Interviewer: The target is a putative head-tail adaptor from Staphylococcus: MFLEEFPHTITVERKAVTVDHTAYPPKEVTKISSEMMKAFMDTPTTSQLADFKAIGVELSSMLFVPYGADIRRTDIIIYDDVKYKLNGDLEDQGRQHEIYRVPLIRA

The starting binder is a nanobody of 117 residues: QLQLVESGGGLVQAGGSMRLSCAASGSIGYYDMGWHRQAPGKQRELVAAILLGHTLYDDSVKGRFTISRDNTKNTVYLQMNSLKVEDTAVYYCARYDYRPGKYKDYWGQGTQVTVSS

Here is the predicted structure of the unmutated complex.
Amino acid sequence: MFLEEFPHTITVERKAVTVDHTAYPPKEVTKISSEMMKAFMDTPTTSQLADFKAIGVELSSMLFVPYGADIRRTDIIIYDDVKYKLNGDLEDQGRQHEIYRVPLIRA
Amino acid sequence: QLQLVESGGGLVQAGGSMRLSCAASGSIGYYDMGWHRQAPGKQRELVAAILLGHTLYDDSVKGRFTISRDNTKNTVYLQMNSLKVEDTAVYYCARYDYRPGKYKDYWGQGTQVTVSS
């Protein structure tokens, strides 16, 4: 079920920049939050990577998460101490509202 | 279980054109899709694919074949122009998934394309 489809744990790191209006002059304050979630981190085979390279797409992994997962385009994905950036939009597989797919590239 | 059904094959003279269709029994939106072919005595080979929204073609068909999709009809097409005798094969449609098990690749039964000189 859920554990069988999403056996891995990732950390989603999110950077937020706010303005501290109590400072003079007002200054930007950066806050970093992180949340863990279940996912499937899939590593393409050598053959698959060659196909992606031939069409000009660079990727290190394909990430699968449950539909509705709170992942934003600028978030950093951390798995096994490696940081990744999203290299595309979250894709609702088959438009069935069950699973997102998103390509990742090492940060 | 998803089913893929190819149609549009048949006999055509060299230099001719043909359009193959692959109708899916379920939604194919955001799935990677492709066409493969297998000539007699040969291994199945990739012809064309749509991967992450980009098209990929085997060198032997570039400029002659065009893969496309209509997600509202859950259908993938292969437009084949300037056909050659060496294009004779059974053509198979595929829906790819990179995860093993439940999310494995699906294949159609194939449609025969025969190009006569």

Where do they meet?

Designer: The binder's CDR1 lies along the target's E91 to R95 loop and reaches R101 on a strand. CDR2 covers a largely hydrophobic patch around the target's helical F52 and I55, while CDR3 sits near target E5, F40 and F64. Numbering is sequential along each chain and follows no antibody scheme. All structures and binding effects here are computed, and none has been tested experimentally.

Interviewer: Binder L52 in CDR2 rests against target F52, M62 and P103. Does L52G leave predicted affinity intact?

Designer: No, it drops, and the mutant has no reliable modelled placement. Glycine removes the whole side chain, probably leaving that hydrophobic patch uncovered.

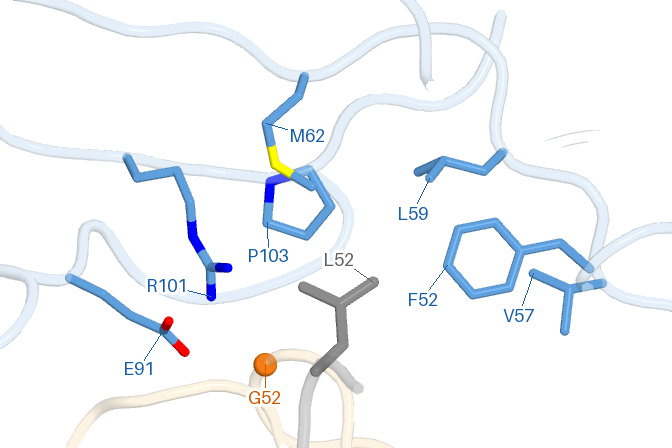
L52G, with the old side chain gray, the new residue orange and target residues, including F52, M62 and P103, blue. Here and below, any dashes link polar atoms that lie close in one sampled model; some don't hold up in repeat predictions, and the text doesn't count them.

Interviewer: Binder Y31 in CDR1 lies against target Q93 and G94. Is predicted binding better after Y31S, or not?

Designer: Not. It's worse, and the binding geometry is uncertain. Serine keeps a hydroxyl but likely cannot replace the broad ring lying on the loop.

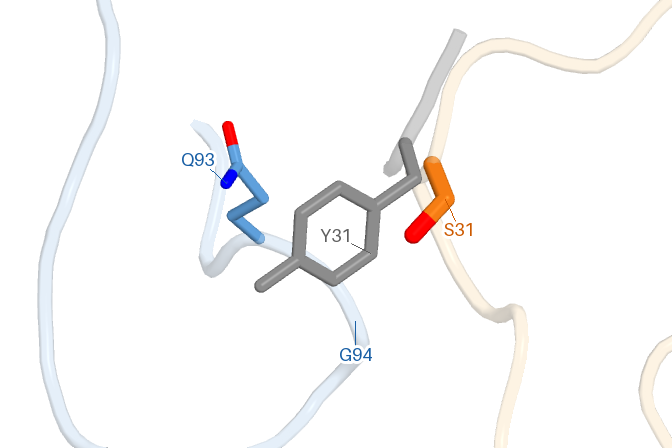
Y31S beside target Q93 and G94.

Interviewer: Binder G29 makes a backbone-to-backbone hydrogen bond with target G94. Up, down or flat: how does G29T affect predicted binding?

Designer: Down, with no dependable pose. A branched threonine may crowd the target loop or resist a backbone shape that glycine adopts easily.

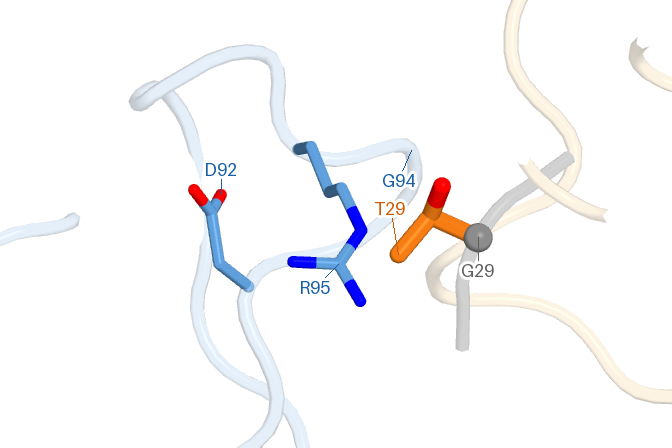
G29T laid onto the earlier pose, near target D92, G94 and R95.

Interviewer: Binder D32 forms a salt bridge with target R101. Does D32E preserve the expected affinity?

Designer: No, it falls, and the new contacts cannot be assigned with confidence. The charge is the same, so the extra methylene may put the carboxylate out of position.

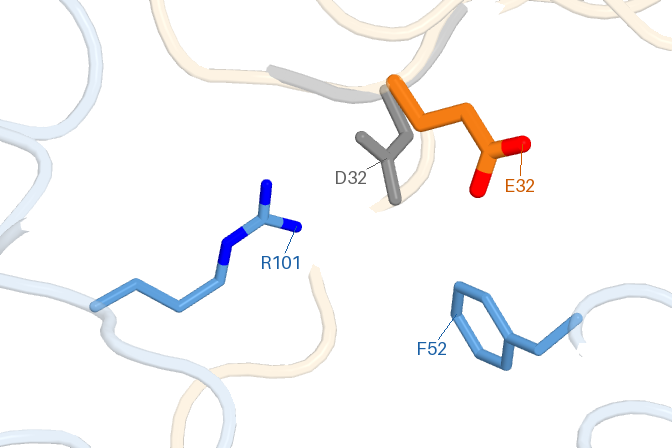
D32E laid onto the earlier pose, with target F52 and R101.

Interviewer: D32S replaces that same bridging aspartate with a small neutral residue. Is modelled binding better, or not?

Designer: It's worse, again without a settled pose. Together, the two substitutions suggest that this position needs both the negative charge and aspartate's short reach.

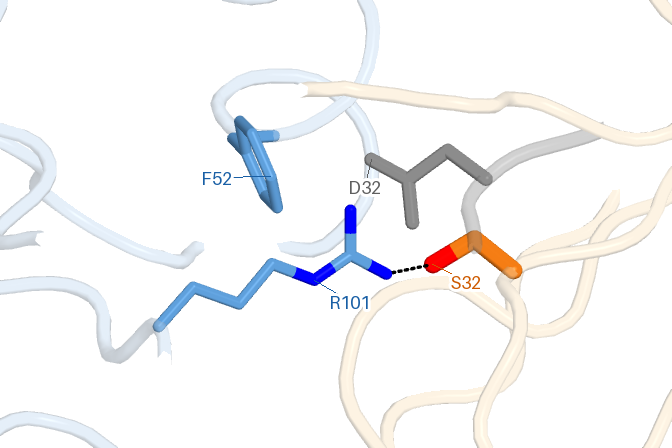
D32S with target F52 and R101.

Interviewer: Binder Y30 touches target E91, D92 and R95, with backbone hydrogen bonds to Q93 and R101. Is the prediction for Y30M up, down or flat?

Designer: Down. No trustworthy arrangement emerges. Flexible methionine lacks both the flat ring and the hydroxyl, which plausibly suit this polar loop.

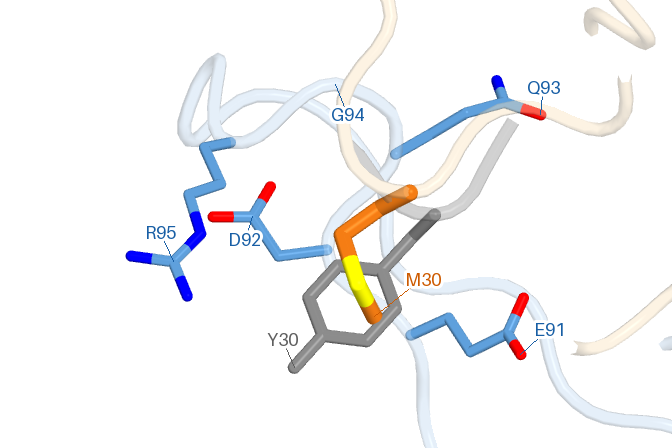
Y30M against the target loop from E91 to R95.

Interviewer: Binder H54 in CDR2 leans on target I55 and V57. Does H54Y leave predicted affinity intact?

Designer: Yes, it's about the same. Tyrosine keeps the I55 contact, while binder L52 picks up V57. The hydrogen bonding to target G94 passes from binder S27 and G29 to Y30, and binder Y98 gains a backbone hydrogen bond to target Q93. These exchanges seem to cancel, and the start remains the incumbent, the best design so far.

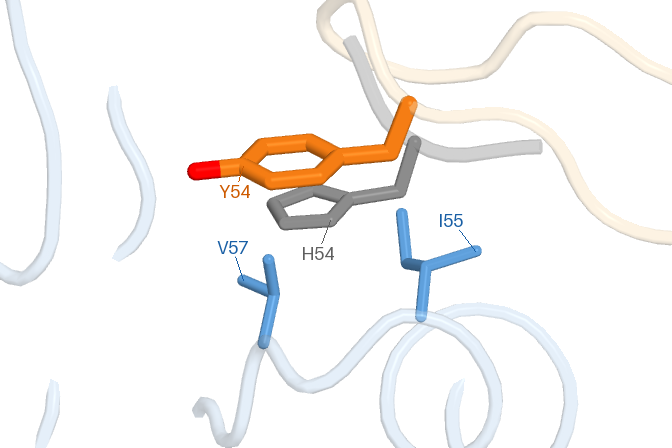
H54Y beside target I55 and V57.

Interviewer: Back to binder L52, on target F52, M62 and P103. Is computed binding better after L52W, or not?

Designer: Not better; essentially unchanged, so leucine stays. Tryptophan keeps those partners and adds target I55, E91 and R101. Binder Y30 again takes over target G94 from S27 and G29, and binder D32 comes close to the like-charged target E91. That repulsion may offset the wider packing.

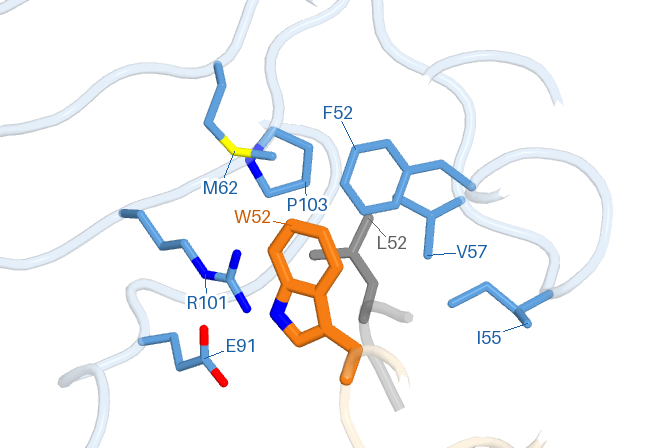
L52W among target F52, I55, M62, E91, R101 and P103.

Interviewer: Binder P100 in CDR3 sits on target F40. Up, down or flat: what is predicted for P100G?

Designer: Up, making this mutant the incumbent. Glycine only grazes target E5, but the pose shifts. Binder Y30 replaces S27 and G29 on target G94, with packing and a backbone hydrogen bond, and binder L52 reaches target V57. Similar changes accompany the flat H54Y result, so the benefit may instead come from freeing CDR3 of proline's rigidity.

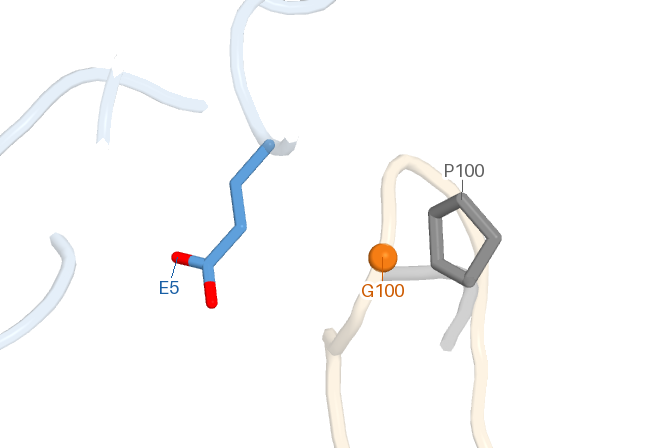
P100G near target E5, with the old binder laid onto the new pose.

Interviewer: With P100G carried forward, binder L52 contacts target F52, V57 and R101. Does predicted affinity survive L52G here?

Designer: No, it drops sharply, and the binder has no clear placement. The shifted pose apparently still relies on hydrophobic bulk against target F52.

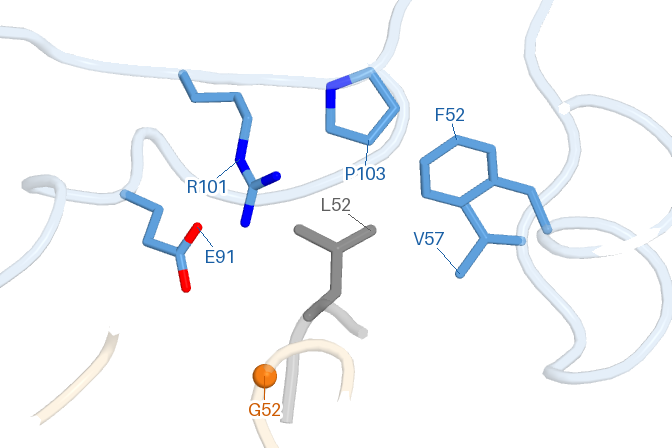
L52G laid onto the incumbent's pose, near target F52, V57 and R101.

Interviewer: Binder Y30 now lies on target G94 and R95, with its backbone bonded to that of G94. Is predicted binding better after Y30W, or not?

Designer: It's far worse, with no convincing pose. An aromatic ring alone seems insufficient: the indole may be too large for this spot, and it lacks tyrosine's hydroxyl.

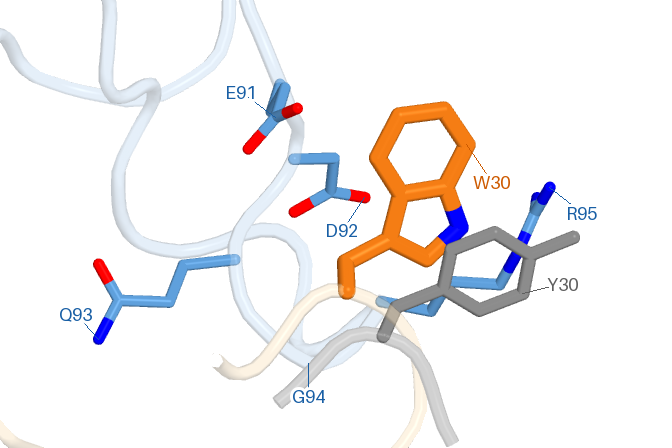
Y30W beside target residues E91 to R95.

Interviewer: Y30R puts a positive charge in place of that tyrosine on target G94 and R95. Up, down or flat?

Designer: Far down in the prediction, and the contacts are unresolved. Target E91 and D92 are nearby, but so is R95, which could repel arginine. With methionine and tryptophan also losing, tyrosine's particular shape and polarity look important.

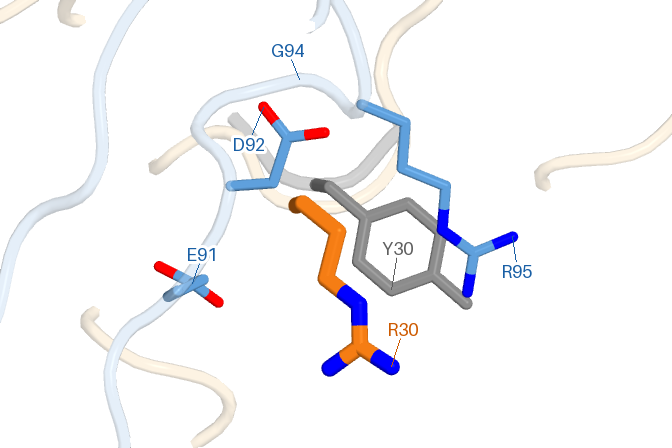
Y30R with target E91, D92, G94 and R95.

Interviewer: In the incumbent, binder R99 forms a salt bridge with target E98. Does R99S leave modelled affinity intact?

Designer: No, it drops, and no pose is reliable. Serine gives up both charge and bulk, and this mutant alone cannot tell us which matters.

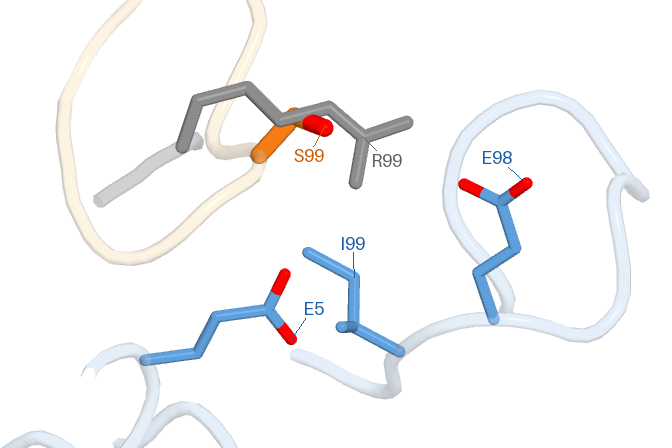
R99S near target E5, E98 and I99.

Interviewer: Binder G101 only brushes target E5 and F40. Is predicted binding better after G101L, or not?

Designer: Better, yes, and the incumbent becomes P100G/G101L. Leucine nestles against target E5, P7 and F40, and its backbone hydrogen-bonds to that of E5. Binder K102 gains a salt bridge with target E4. Meanwhile, binder Y98 trades target F40 and I99 for R101, and binder Y103 leaves target F64. Leucine probably helps by covering nonpolar surface that glycine cannot reach.

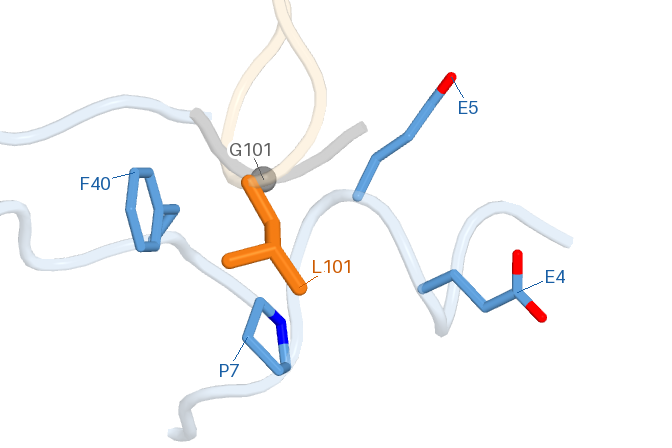
G101L among target E4, E5, P7 and F40.

Interviewer: Binder R99 still pairs with target E98. Up, down or flat: how does R99Y affect expected binding?

Designer: Up, so R99Y joins the incumbent. Tyrosine makes only glancing contact with target E5, Q93, E98 and I99, while binder K102 gains a salt bridge with target E5. The bridge to E98 therefore looks dispensable. Since serine loses and tyrosine gains, a large side chain here may help position CDR3.

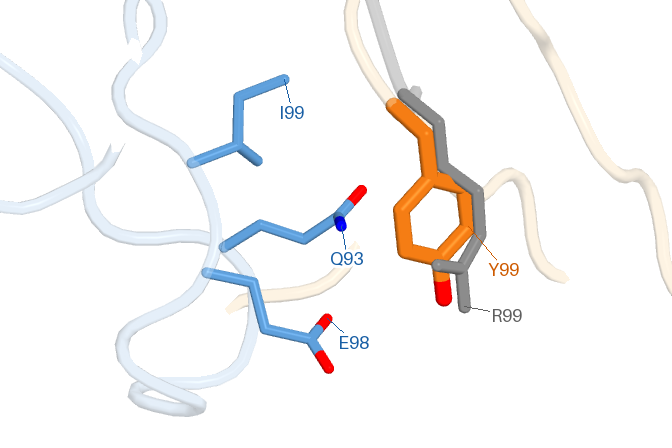
R99Y beside target Q93, E98 and I99.

Interviewer: In R99Y/P100G/G101L, binder L52 still meets target F52, V57 and R101. Does predicted affinity hold after L52G in this setting?

Designer: No, it falls steeply, leaving the geometry uncertain. The gains in CDR3 apparently cannot make up for lost packing in CDR2.

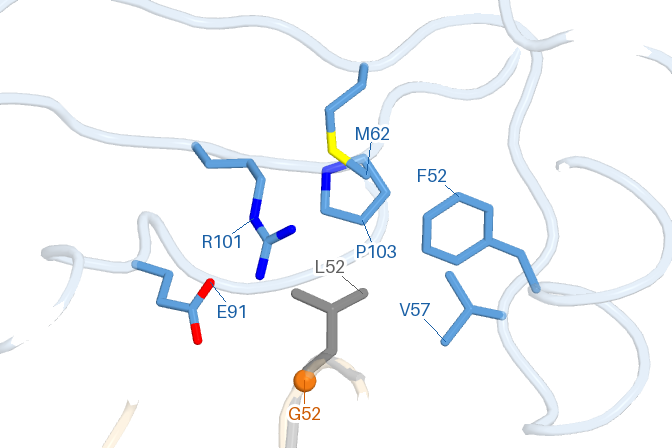
L52G laid onto the incumbent's pose, with target F52, V57, M62 and R101.

Interviewer: Binder Y96 in CDR3 scarcely reaches target Q93. Is computed binding better after Y96R, or not?

Designer: Better, yes, and the substitution is kept. Arginine also just skims Q93. Elsewhere, binder L51 gains contact with target F52 and I55, and binder Y103 loses a hydrogen bond to target D42. Arginine's own contacts don't explain the gain, which may be indirect.

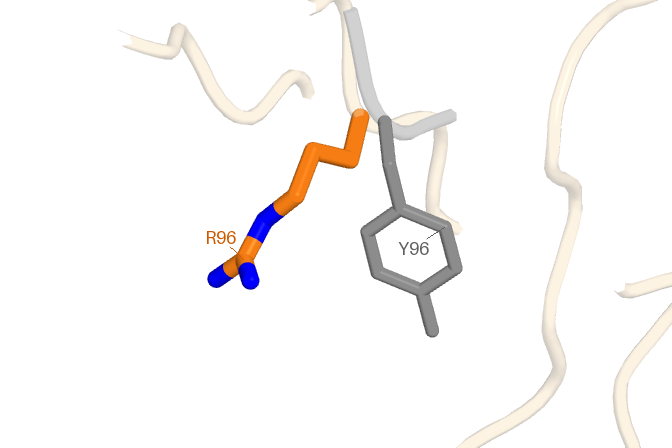
Y96R, with no target residue close enough to be drawn.

Interviewer: Binder L52 now presses on target F52 and R101. Is the prediction for L52D up, down or flat?

Designer: Down by a lot, with no dependable pose. Aspartate could in principle pair with that arginine, but burying a charge beside phenylalanine is probably costly. Of the replacements here, only tryptophan, also bulky and hydrophobic, is tolerated.

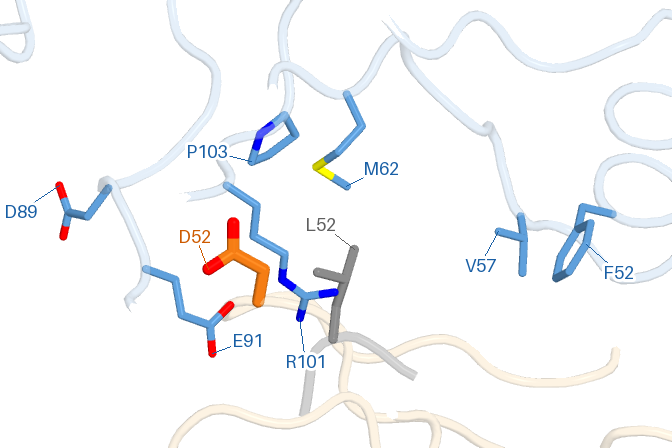
L52D among target F52, M62, D89, E91 and R101.

Interviewer: Binder L56 in CDR2 rests on D51 and I55 of the target helix. Does L56S leave predicted affinity intact?

Designer: No, it drops greatly. Serine hardly reaches either residue, and binder L51 loses its hold on target F52 and I55. The two leucines likely work together to cover the helix, which a short polar side chain cannot do.

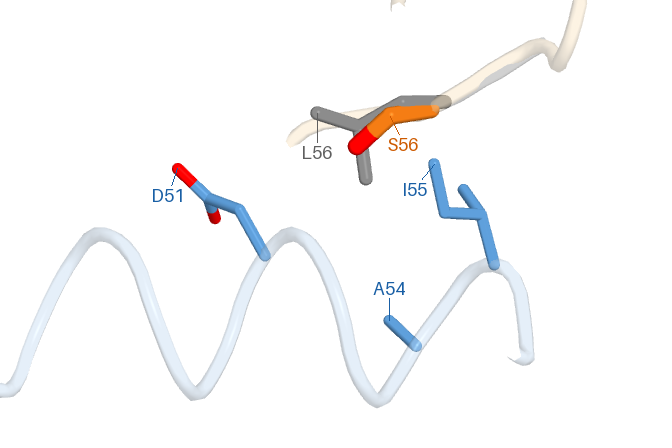
L56S beside target D51, A54 and I55.

Interviewer: Which design comes out best overall?

Designer: Y96R/R99Y/P100G/G101L, with all its substitutions in CDR3. It is predicted to bind far better than the start, and its interface is modelled with confidence. Its sequence is: QLQLVESGGGLVQAGGSMRLSCAASGSIGYYDMGWHRQAPGKQRELVAAILLGHTLYDDSVKGRFTISRDNTKNTVYLQMNSLKVEDTAVYYCARRDYYGLKYKDYWGQGTQVTVSS

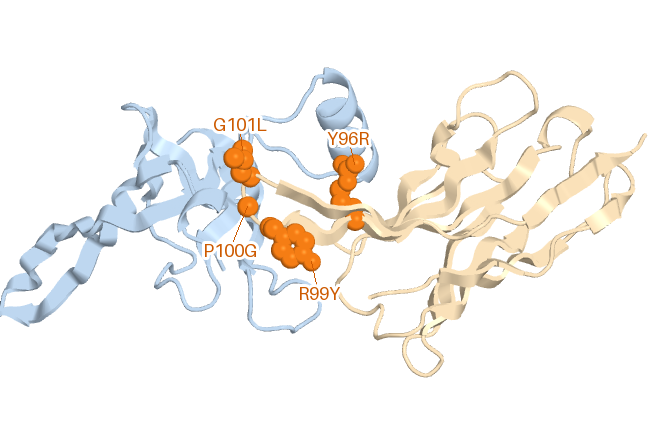
The whole final complex, with the target pale blue, the binder pale orange and the side chains that differ from the start as orange spheres.

Interviewer: So what does this target want from a binder?

Designer: In CDR1, the predictions favor tyrosines at 30 and 31 against the target's Q93 to R95 loop, glycine at 29, and a short acidic D32 paired with target R101. In CDR2, they favor hydrophobic bulk, with binder L51, L52 and L56 covering target F52 and I55. Binder position 54 accepts histidine or tyrosine.

In CDR3, they favor a flexible glycine at 100, followed by a leucine that reaches target E5 and F40, with binder K102 pairing with E5 and binder Y98 lying against target F64, Q93 and R101. Arginine at 96 is also preferred, as is tyrosine at 99, which ends up against target M1, though the reasons for both are less clear.

They argue against small or charged residues at binder 52, serine at 31, 56 or 99, threonine at 29, and replacing Y30. Even lengthening D32 by one carbon is expected to weaken binding.